# Swapping side chains on a nanobody against an OmpA-like domain

The target is an OmpA-like domain-containing protein from Pseudomonadota, and the sequence may cover just one domain of it. The binding site takes in strands, neighbouring loops and a few helical residues.

Target sequence: MVLIGFTDAQGARAANVTLSQQRAQIIADELRRRGVQVQSVMGLGPDLPVTSNDTEEGRDKNRRVEVWLRQRL

Starting nanobody: QVQLQESGGGLVQAGDSLRLSCTTSGSTSSIFLTGWFRQAPGEEREFGASITSRGSTNYADSVKGRFTISRDNAKNTVYLQMNSLKAEDTAVYYCAAFLRGSGGSGVSLFYWGQGTQVTVSS

Folding the sequences together gives this model.
Amino acid sequence: MVLIGFTDAQGARAANVTLSQQRAQIIADELRRRGVQVQSVMGLGPDLPVTSNDTEEGRDKNRRVEVWLRQRL
Amino acid sequence: QVQLQESGGGLVQAGDSLRLSCTTSGSTSSIFLTGWFRQAPGEEREFGASITSRGSTNYADSVKGRFTISRDNAKNTVYLQMNSLKAEDTAVYYCAAFLRGSGGSGVSLFYWGQGTQVTVSS
Repeated sequence: MVLIGFTDAQGARAANVTLSQQRAQIIADELRRRGVQVQSVMGLGPDLPVTSNDTEEGRDKNRRVEVWLRQRL
Repeated sequence: QVQLQESGGGLVQAGDSLRLSCTTSGSTSSIFLTGWFRQAPGEEREFGASITSRGSTNYADSVKGRFTISRDNAKNTVYLQMNSLKAEDTAVYYCAAFLRGSGGSGVSLFYWGQGTQVTVSS
């Protein structure tokens, strides 16, 4: 699996990319400790919001980590 | 279904440039993110660069300023232009394609390519 971290759009982009990477890494470390194979981790900061950043509710939904599974053919 | 084909790897000297290509085929309209990752022997697969379907790019600190990711939608190809190569850039480079979440099974899916070797000697 690959984990992808995200932020809302508040603050500097470079800081948000770092923060999103760190969030994903924390989850990856926990999954690996439980014997789950995590192949890689990345952070996309404020990219690809799932909803508007104009409200706190929307910003909260955008602050997330997504789990992506490898498709075998 | 999505298939990935990587190319452009090789043996070069420090300071040289290479361009890697990742050609995708199949259900390519589902791809919302394409990335380049790299893996040296005995190490984890490391994020290098990504480009979203909207064209937003992102880079790991170790390659920022030296590598450029770009896309040619007419050719279904994502490129990684690698300049000022260093011995530390020696790795197998993998392309990855990420399909939109909530697919038919409700699972977010991605594919790896087979990888292309980049070797930088000094």

Every structure and binding effect described here is computed, not measured. Numbering runs sequentially along each chain and follows no antibody scheme. Each trial modifies the running best, at first the starting nanobody, and is compared with it.

## Tyrosine 111 to asparagine

Q: The binder's Tyr111, in CDR3, rests against target Gln71 and Leu73. What happens to predicted binding if we go with asparagine?

A: It improves, and this becomes the running best. Asn111 keeps touching Gln71 and hydrogen-bonds to target Arg70. Backbone hydrogen bonds also appear from binder Val2 to Gln71 and binder Trp112 to Arg70, though Trp112 loses its bond to target Gln39. A small amide probably suits this polar loop.

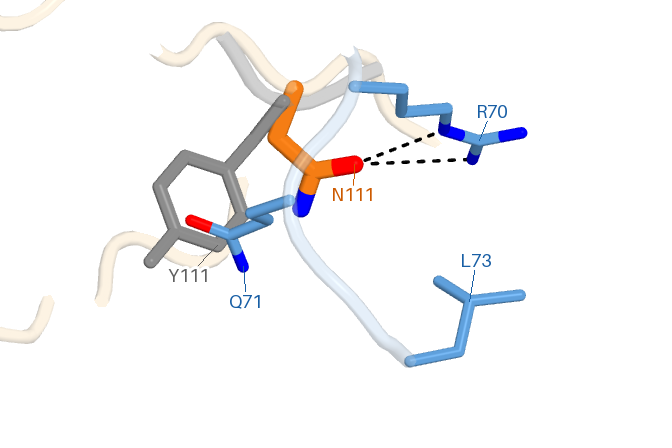
Tyrosine 111 (gray) to asparagine (orange), with target Arg70, Gln71 and Leu73 in blue. These views use one predicted model apiece and draw its polar contacts as dashes; the text goes by what most predictions agree on, which may be fewer bonds.

## Leucine 109 to isoleucine

Q: The binder's Leu109, in CDR3, lies against target Leu69 and Gln71. Is the isoleucine variant predicted to bind more strongly?

A: No, about as well, so Leu109 stays. Ile109 touches only Gln71, and binder Trp112 loses its backbone bond to target Arg70. Neither loss seems costly.

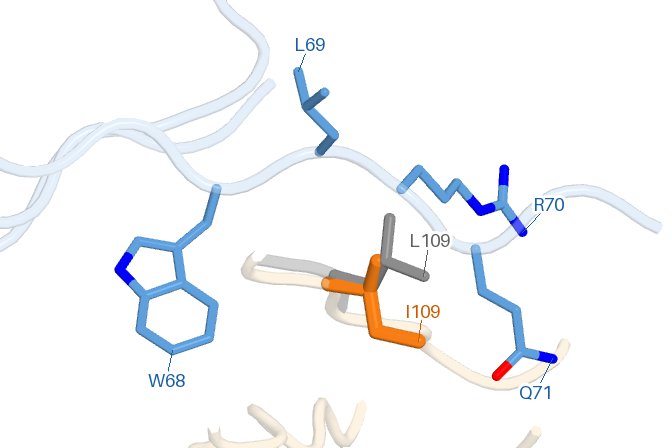
Leucine 109 to isoleucine, near target Leu69 and Gln71.

## Phenylalanine 110 to histidine

Q: The binder's Phe110, in CDR3, nestles among target Met1, Val2, Trp68, Leu69 and Arg70, and pairs its backbone with Leu69 and Gln71. How's predicted binding affected by histidine?

A: Very negatively, so Phe110 stays. His110 keeps the pairing and hydrogen-bonds to the Trp68 and Leu69 backbone, but stops packing against Trp68. A polar ring is probably a poor filling for this largely nonpolar pocket.

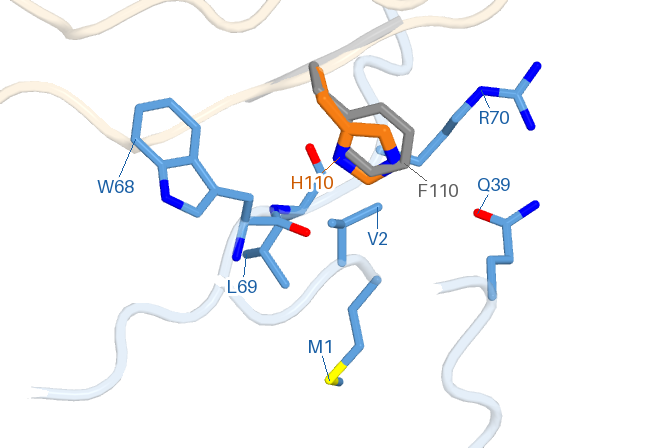
Phenylalanine 110 to histidine, among target Met1, Val2, Trp68 and Leu69.

## Serine 56 to asparagine, leucine 99 to arginine, arginine 100 to tyrosine

Q: The binder's Ser56, in CDR2, hydrogen-bonds to target Arg13 and Asp47, while its Leu99 and Arg100, in CDR3, graze target Trp68. What happens to predicted binding with all three swaps?

A: It gets weaker, and none is kept. Arg99 hydrogen-bonds to target Gln71 and Tyr100 leans on Trp68, but Asn56 merely touches Asp47. Losing the serine's bonds may matter, though no swap can be singled out.

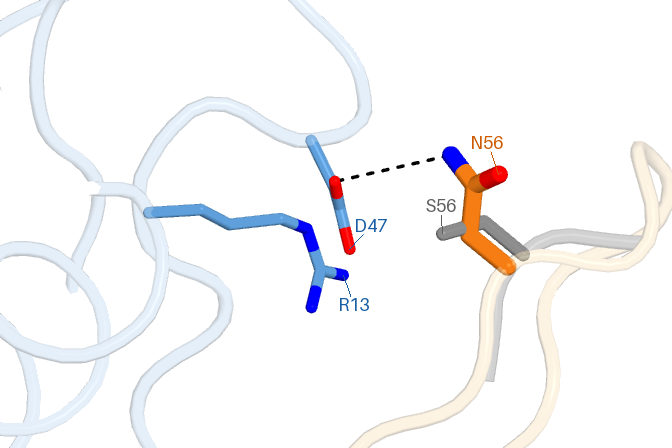
Serine 56 to asparagine, beside target Arg13 and Asp47.

## Phenylalanine 98 to aspartate, serine 108 to alanine, asparagine 111 to tyrosine

Q: In the binder's CDR3, Phe98 covers target Val2, Ile4 and Trp68, Ser108 touches Trp68 and pairs backbones with Leu69, and Asn111 meets Arg70 and Gln71. Is this triple variant a stronger predicted binder?

A: No, it's far weaker and is dropped. No reliable bound arrangement emerges. Burying aspartate's charge against nonpolar side chains is a plausible cause, but the swaps came together.

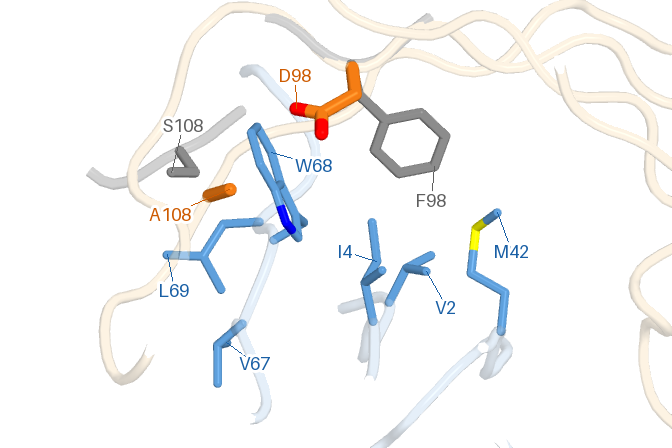
Phenylalanine 98 to aspartate and serine 108 to alanine, laid onto the earlier pose near target Val2, Ile4 and Trp68.

## Phenylalanine 98 to aspartate, serine 108 to alanine, leucine 109 to asparagine

Q: The binder's Phe98 and Ser108 both touch target Trp68, and its Leu109 meets Leu69 and Gln71. How's predicted binding affected by these swaps?

A: Very negatively, and they are discarded. Again the nanobody cannot be placed with confidence. Suspicion falls on the shared Asp98 and Ala108, without separating them.

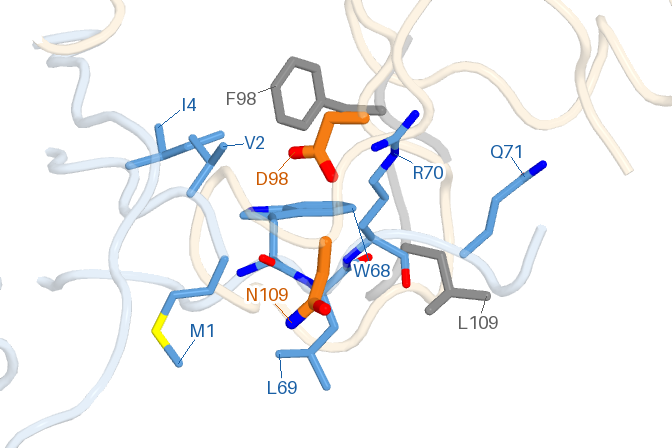
Phenylalanine 98 to aspartate and leucine 109 to asparagine, laid onto the earlier pose near target Ile4, Trp68 and Leu69.

## Leucine 109 to valine

Q: The binder's Leu109 still contacts target Leu69 and Gln71. What happens to predicted binding if we go with valine?

A: Nothing really, and the running best stands. Like isoleucine, Val109 touches only Gln71, suggesting that this position tolerates various aliphatic shapes.

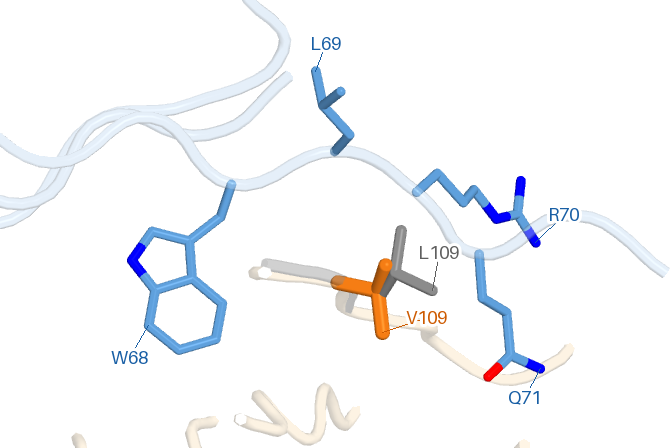
Leucine 109 to valine, near target Leu69 and Gln71.

## Asparagine 111 to histidine

Q: The binder's Asn111 hydrogen-bonds to target Arg70 and touches Gln71. Is the histidine variant predicted to bind more strongly?

A: No, far more weakly, so Asn111 stays. His111 touches target Leu73 instead, and binder Gln1 and Val2 let go of Gln71. Polarity alone seems insufficient; the amide's size and geometry probably matter.

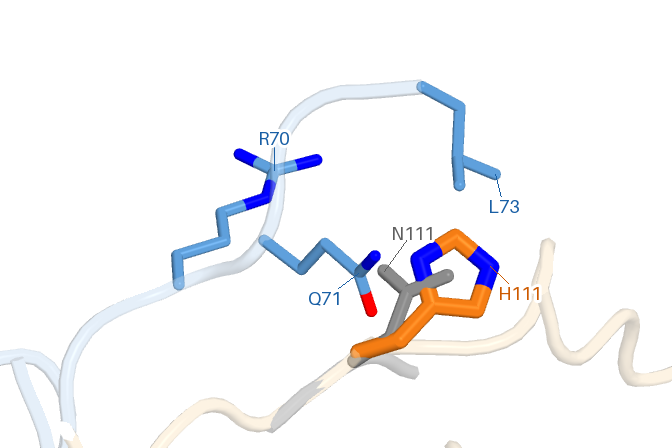
Asparagine 111 to histidine, beside target Arg70, Gln71 and Leu73.

## Serine 108 to arginine

Q: The binder's Ser108 touches target Trp68 and pairs its backbone with Leu69. How's predicted binding affected by arginine?

A: Positively, making this the running best. Arg108 keeps both contacts and reaches target Glu66 to form a salt bridge. That pairing of opposite charges likely explains the gain.

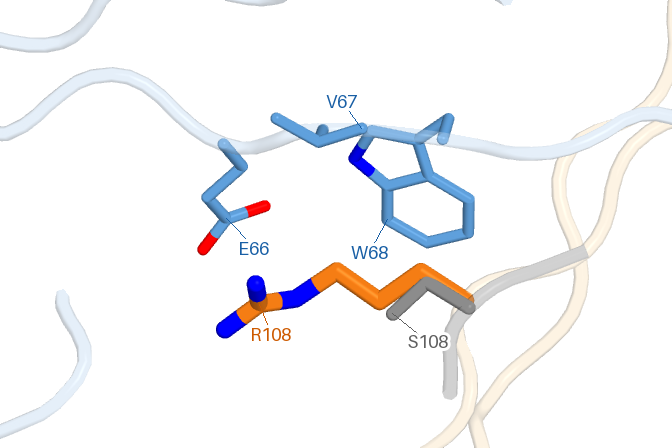
Serine 108 to arginine, beside target Glu66 and Trp68.

## Leucine 99 to proline

Q: The binder's Leu99 only brushes target Trp68 and Gln71. What happens to predicted binding if we go with proline?

A: It's roughly unchanged, and Leu99 remains. Pro99 still skims Trp68. Proline restricts the backbone, but the loop apparently accommodates it, and there is little contact to lose.

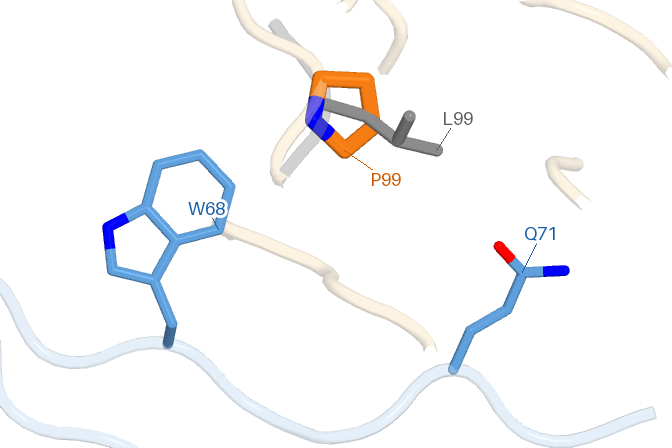
Leucine 99 to proline, near target Trp68 and Gln71.

## Leucine 33 to tryptophan

Q: The binder's Leu33, in CDR1, sits against target Met42 and Leu44. Is the tryptophan variant a stronger predicted binder?

A: No, it's weaker and is set aside. Trp33 touches target Ile4, Met42 and Leu48, but binder Thr52 leaves Leu48 and binder Ser56 loses its bonds to target Arg13 and Asp47. With these neighbours, the large ring may displace CDR2.

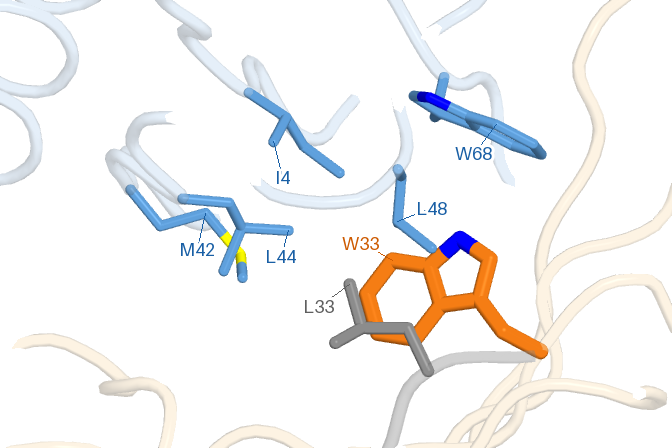
Leucine 33 to tryptophan, among target Ile4, Met42, Leu44 and Leu48.

## Serine 50 to tyrosine

Q: The binder's Ser50, in CDR2, hardly reaches target Met42 and Leu44. How's predicted binding affected by tyrosine?

A: It isn't, really, and the running best holds. Tyr50 packs against both and hydrogen-bonds to target Asp47. However, binder Ser56 loses its bonds to Asp47 and target Arg13, and binder Asn58 its bond to Arg13. Gains and losses may cancel.

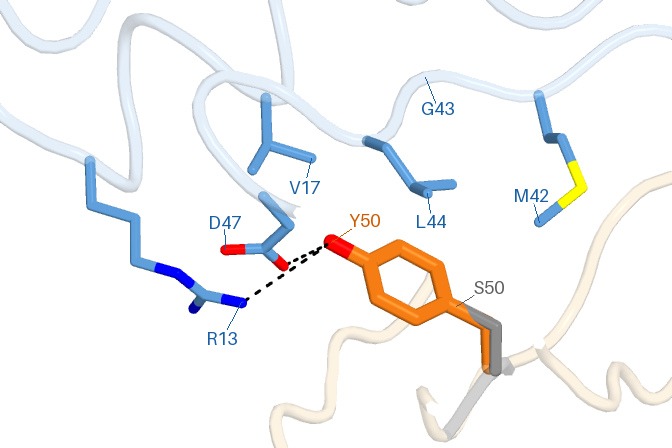
Serine 50 to tyrosine, near target Arg13, Met42, Leu44 and Asp47.

## Phenylalanine 110 to tryptophan

Q: The binder's Phe110 occupies the pocket around target Met1, Val2 and Trp68. What happens to predicted binding if we go with tryptophan?

A: It gets much weaker, so Phe110 stays. Trp110 keeps the old contacts, reaches target Gln39 and hydrogen-bonds to the Trp68 backbone, but binder Trp112 comes off target Val2. The bigger ring may crowd its neighbour, though the contacts hardly explain so large a drop.

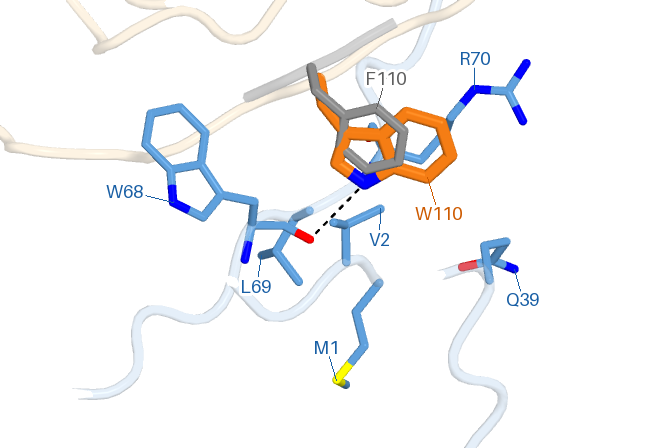
Phenylalanine 110 to tryptophan, among target Val2, Gln39 and Trp68.

## Asparagine 111 to tyrosine

Q: The binder's Asn111 engages target Arg70 and Gln71. Is the tyrosine variant predicted to bind more strongly?

A: No, it's weaker, and Asn111 stays. Tyr111 returns to Gln71 and target Leu73, while the hydrogen bonds to Arg70 and binder Val2's bond to Gln71 vanish. This mirrors the first trial, supporting the inference that asparagine organizes this corner.

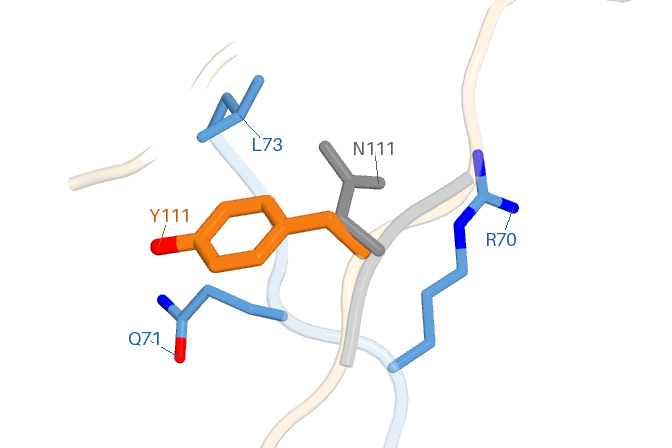
Asparagine 111 to tyrosine, beside target Arg70, Gln71 and Leu73.

## Phenylalanine 98 to leucine

Q: In the running best, binder Phe98 spans target Val2, Ile4, Met42 and Trp68. How's predicted binding affected by leucine?

A: Very negatively, so Phe98 stays. Leu98 reaches only Ile4 and Trp68, and CDR2 loses contacts with target Arg13, Asp47 and Leu48. This patch seems to need a broad ring as well as hydrophobicity.

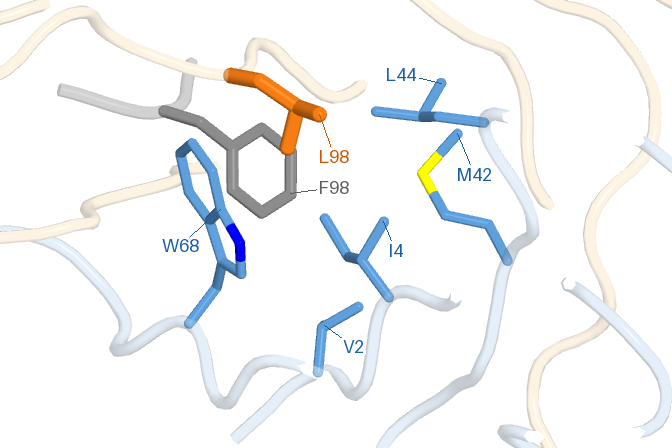
Phenylalanine 98 to leucine, over target Val2, Ile4, Met42 and Trp68.

## Arginine 108 to isoleucine

Q: The binder's Arg108 forms a salt bridge with target Glu66 and lies against Trp68. What happens to predicted binding if we go with isoleucine?

A: It weakens sharply, and Arg108 stays. Ile108 keeps Trp68 and the backbone pairing with target Leu69 but loses Glu66. The missing salt bridge likely contributes, and since serine lacked it too, isoleucine's branched bulk may add a cost.

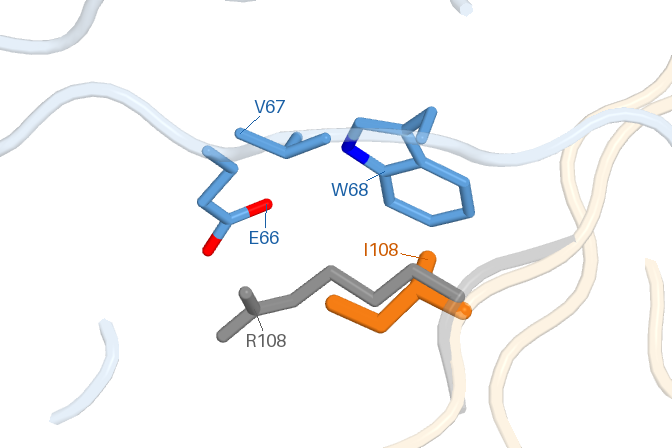
Arginine 108 to isoleucine, beside target Glu66 and Trp68.

## Serine 56 to aspartate, asparagine 58 to glycine, phenylalanine 110 to glycine

Q: The binder's Ser56 and Asn58, in CDR2, hydrogen-bond to target Arg13 and Asp47, and its Phe110 fills the pocket by target Trp68. Is this triple variant a stronger predicted binder?

A: No, it's far weaker and is dropped, with no dependable complex to inspect. Emptying the pocket is a likely cause, but Asp56 could also repel Asp47, and the effects cannot be separated.

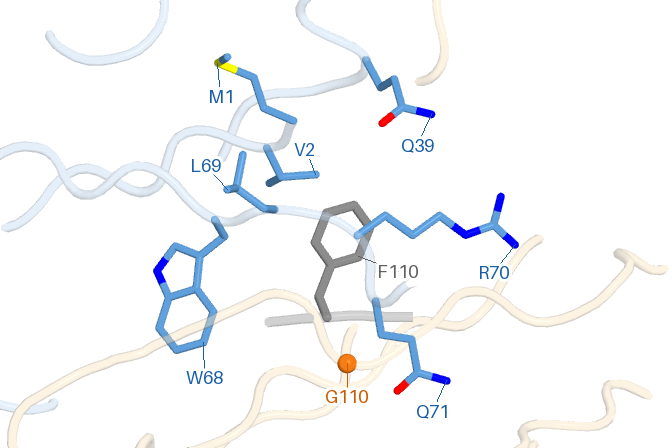
Phenylalanine 110 to glycine, laid onto the earlier pose among target Met1, Val2 and Trp68.

## Leucine 33 to tryptophan, serine 50 to tyrosine, serine 56 to glycine

Q: The binder's Leu33 contacts target Met42 and Leu44, its Ser50 grazes them, and its Ser56 hydrogen-bonds to target Arg13 and Asp47. How's predicted binding affected by these swaps together?

A: Positively, and all are carried forward. Trp33 meets target Ile4 and Leu48, Tyr50 lies along Leu44, Asp47 and Leu48 with a hydrogen bond to Asp47, and Gly56 makes no lasting contact. Binder Phe47 gains Leu44, while binder Phe32 and Thr52 leave Leu48.

Alone, Trp33 weakened predicted binding and Tyr50 changed little, and each cost Ser56 its bonds. The rings may complement each other, or glycine may let CDR2 adjust, but no single swap earns the credit.

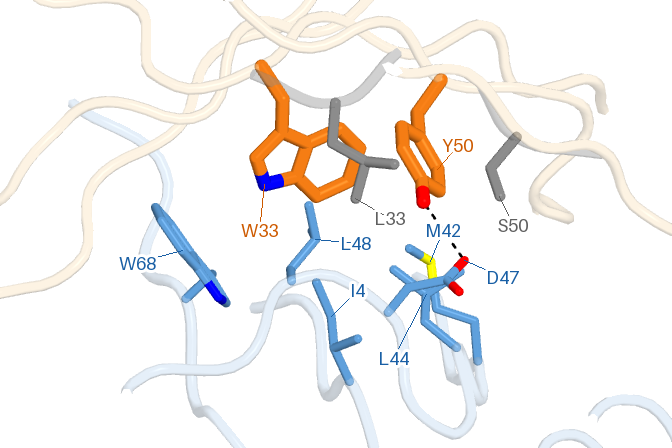
Leucine 33 to tryptophan and serine 50 to tyrosine, near target Ile4, Leu44, Asp47 and Leu48.

## The overall best

The best design carries Trp33, Tyr50, Gly56, Arg108 and Asn111. It is predicted to bind far better than the starting nanobody, with a confidently modelled interface.

Final sequence: QVQLQESGGGLVQAGDSLRLSCTTSGSTSSIFWTGWFRQAPGEEREFGAYITSRGGTNYADSVKGRFTISRDNAKNTVYLQMNSLKAEDTAVYYCAAFLRGSGGSGVRLFNWGQGTQVTVSS

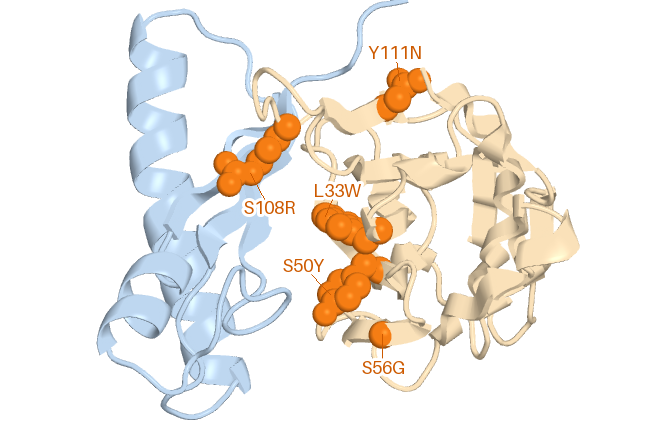
The final complex, with the target pale blue, the binder pale orange and side chains that differ from the start as orange spheres.

## What this target wants

The predictions favor phenylalanine at binder positions 98 and 110, covering the nonpolar surface around target Val2 and Trp68, with CDR3 backbone paired to target Leu69 and Gln71. Beside that core, they favor binder Arg108 opposite target Glu66 and the small amide of binder Asn111 at target Arg70. Toward target Leu44, Asp47 and Leu48, they favor binder Trp33, Tyr50 and Gly56 as a set.

Binder position 109 tolerates isoleucine or valine, and 99 tolerates proline. The predictions argue against smaller, larger or more polar replacements for the two phenylalanines, isoleucine at 108, rings at 111, and tryptophan at 33 on its own.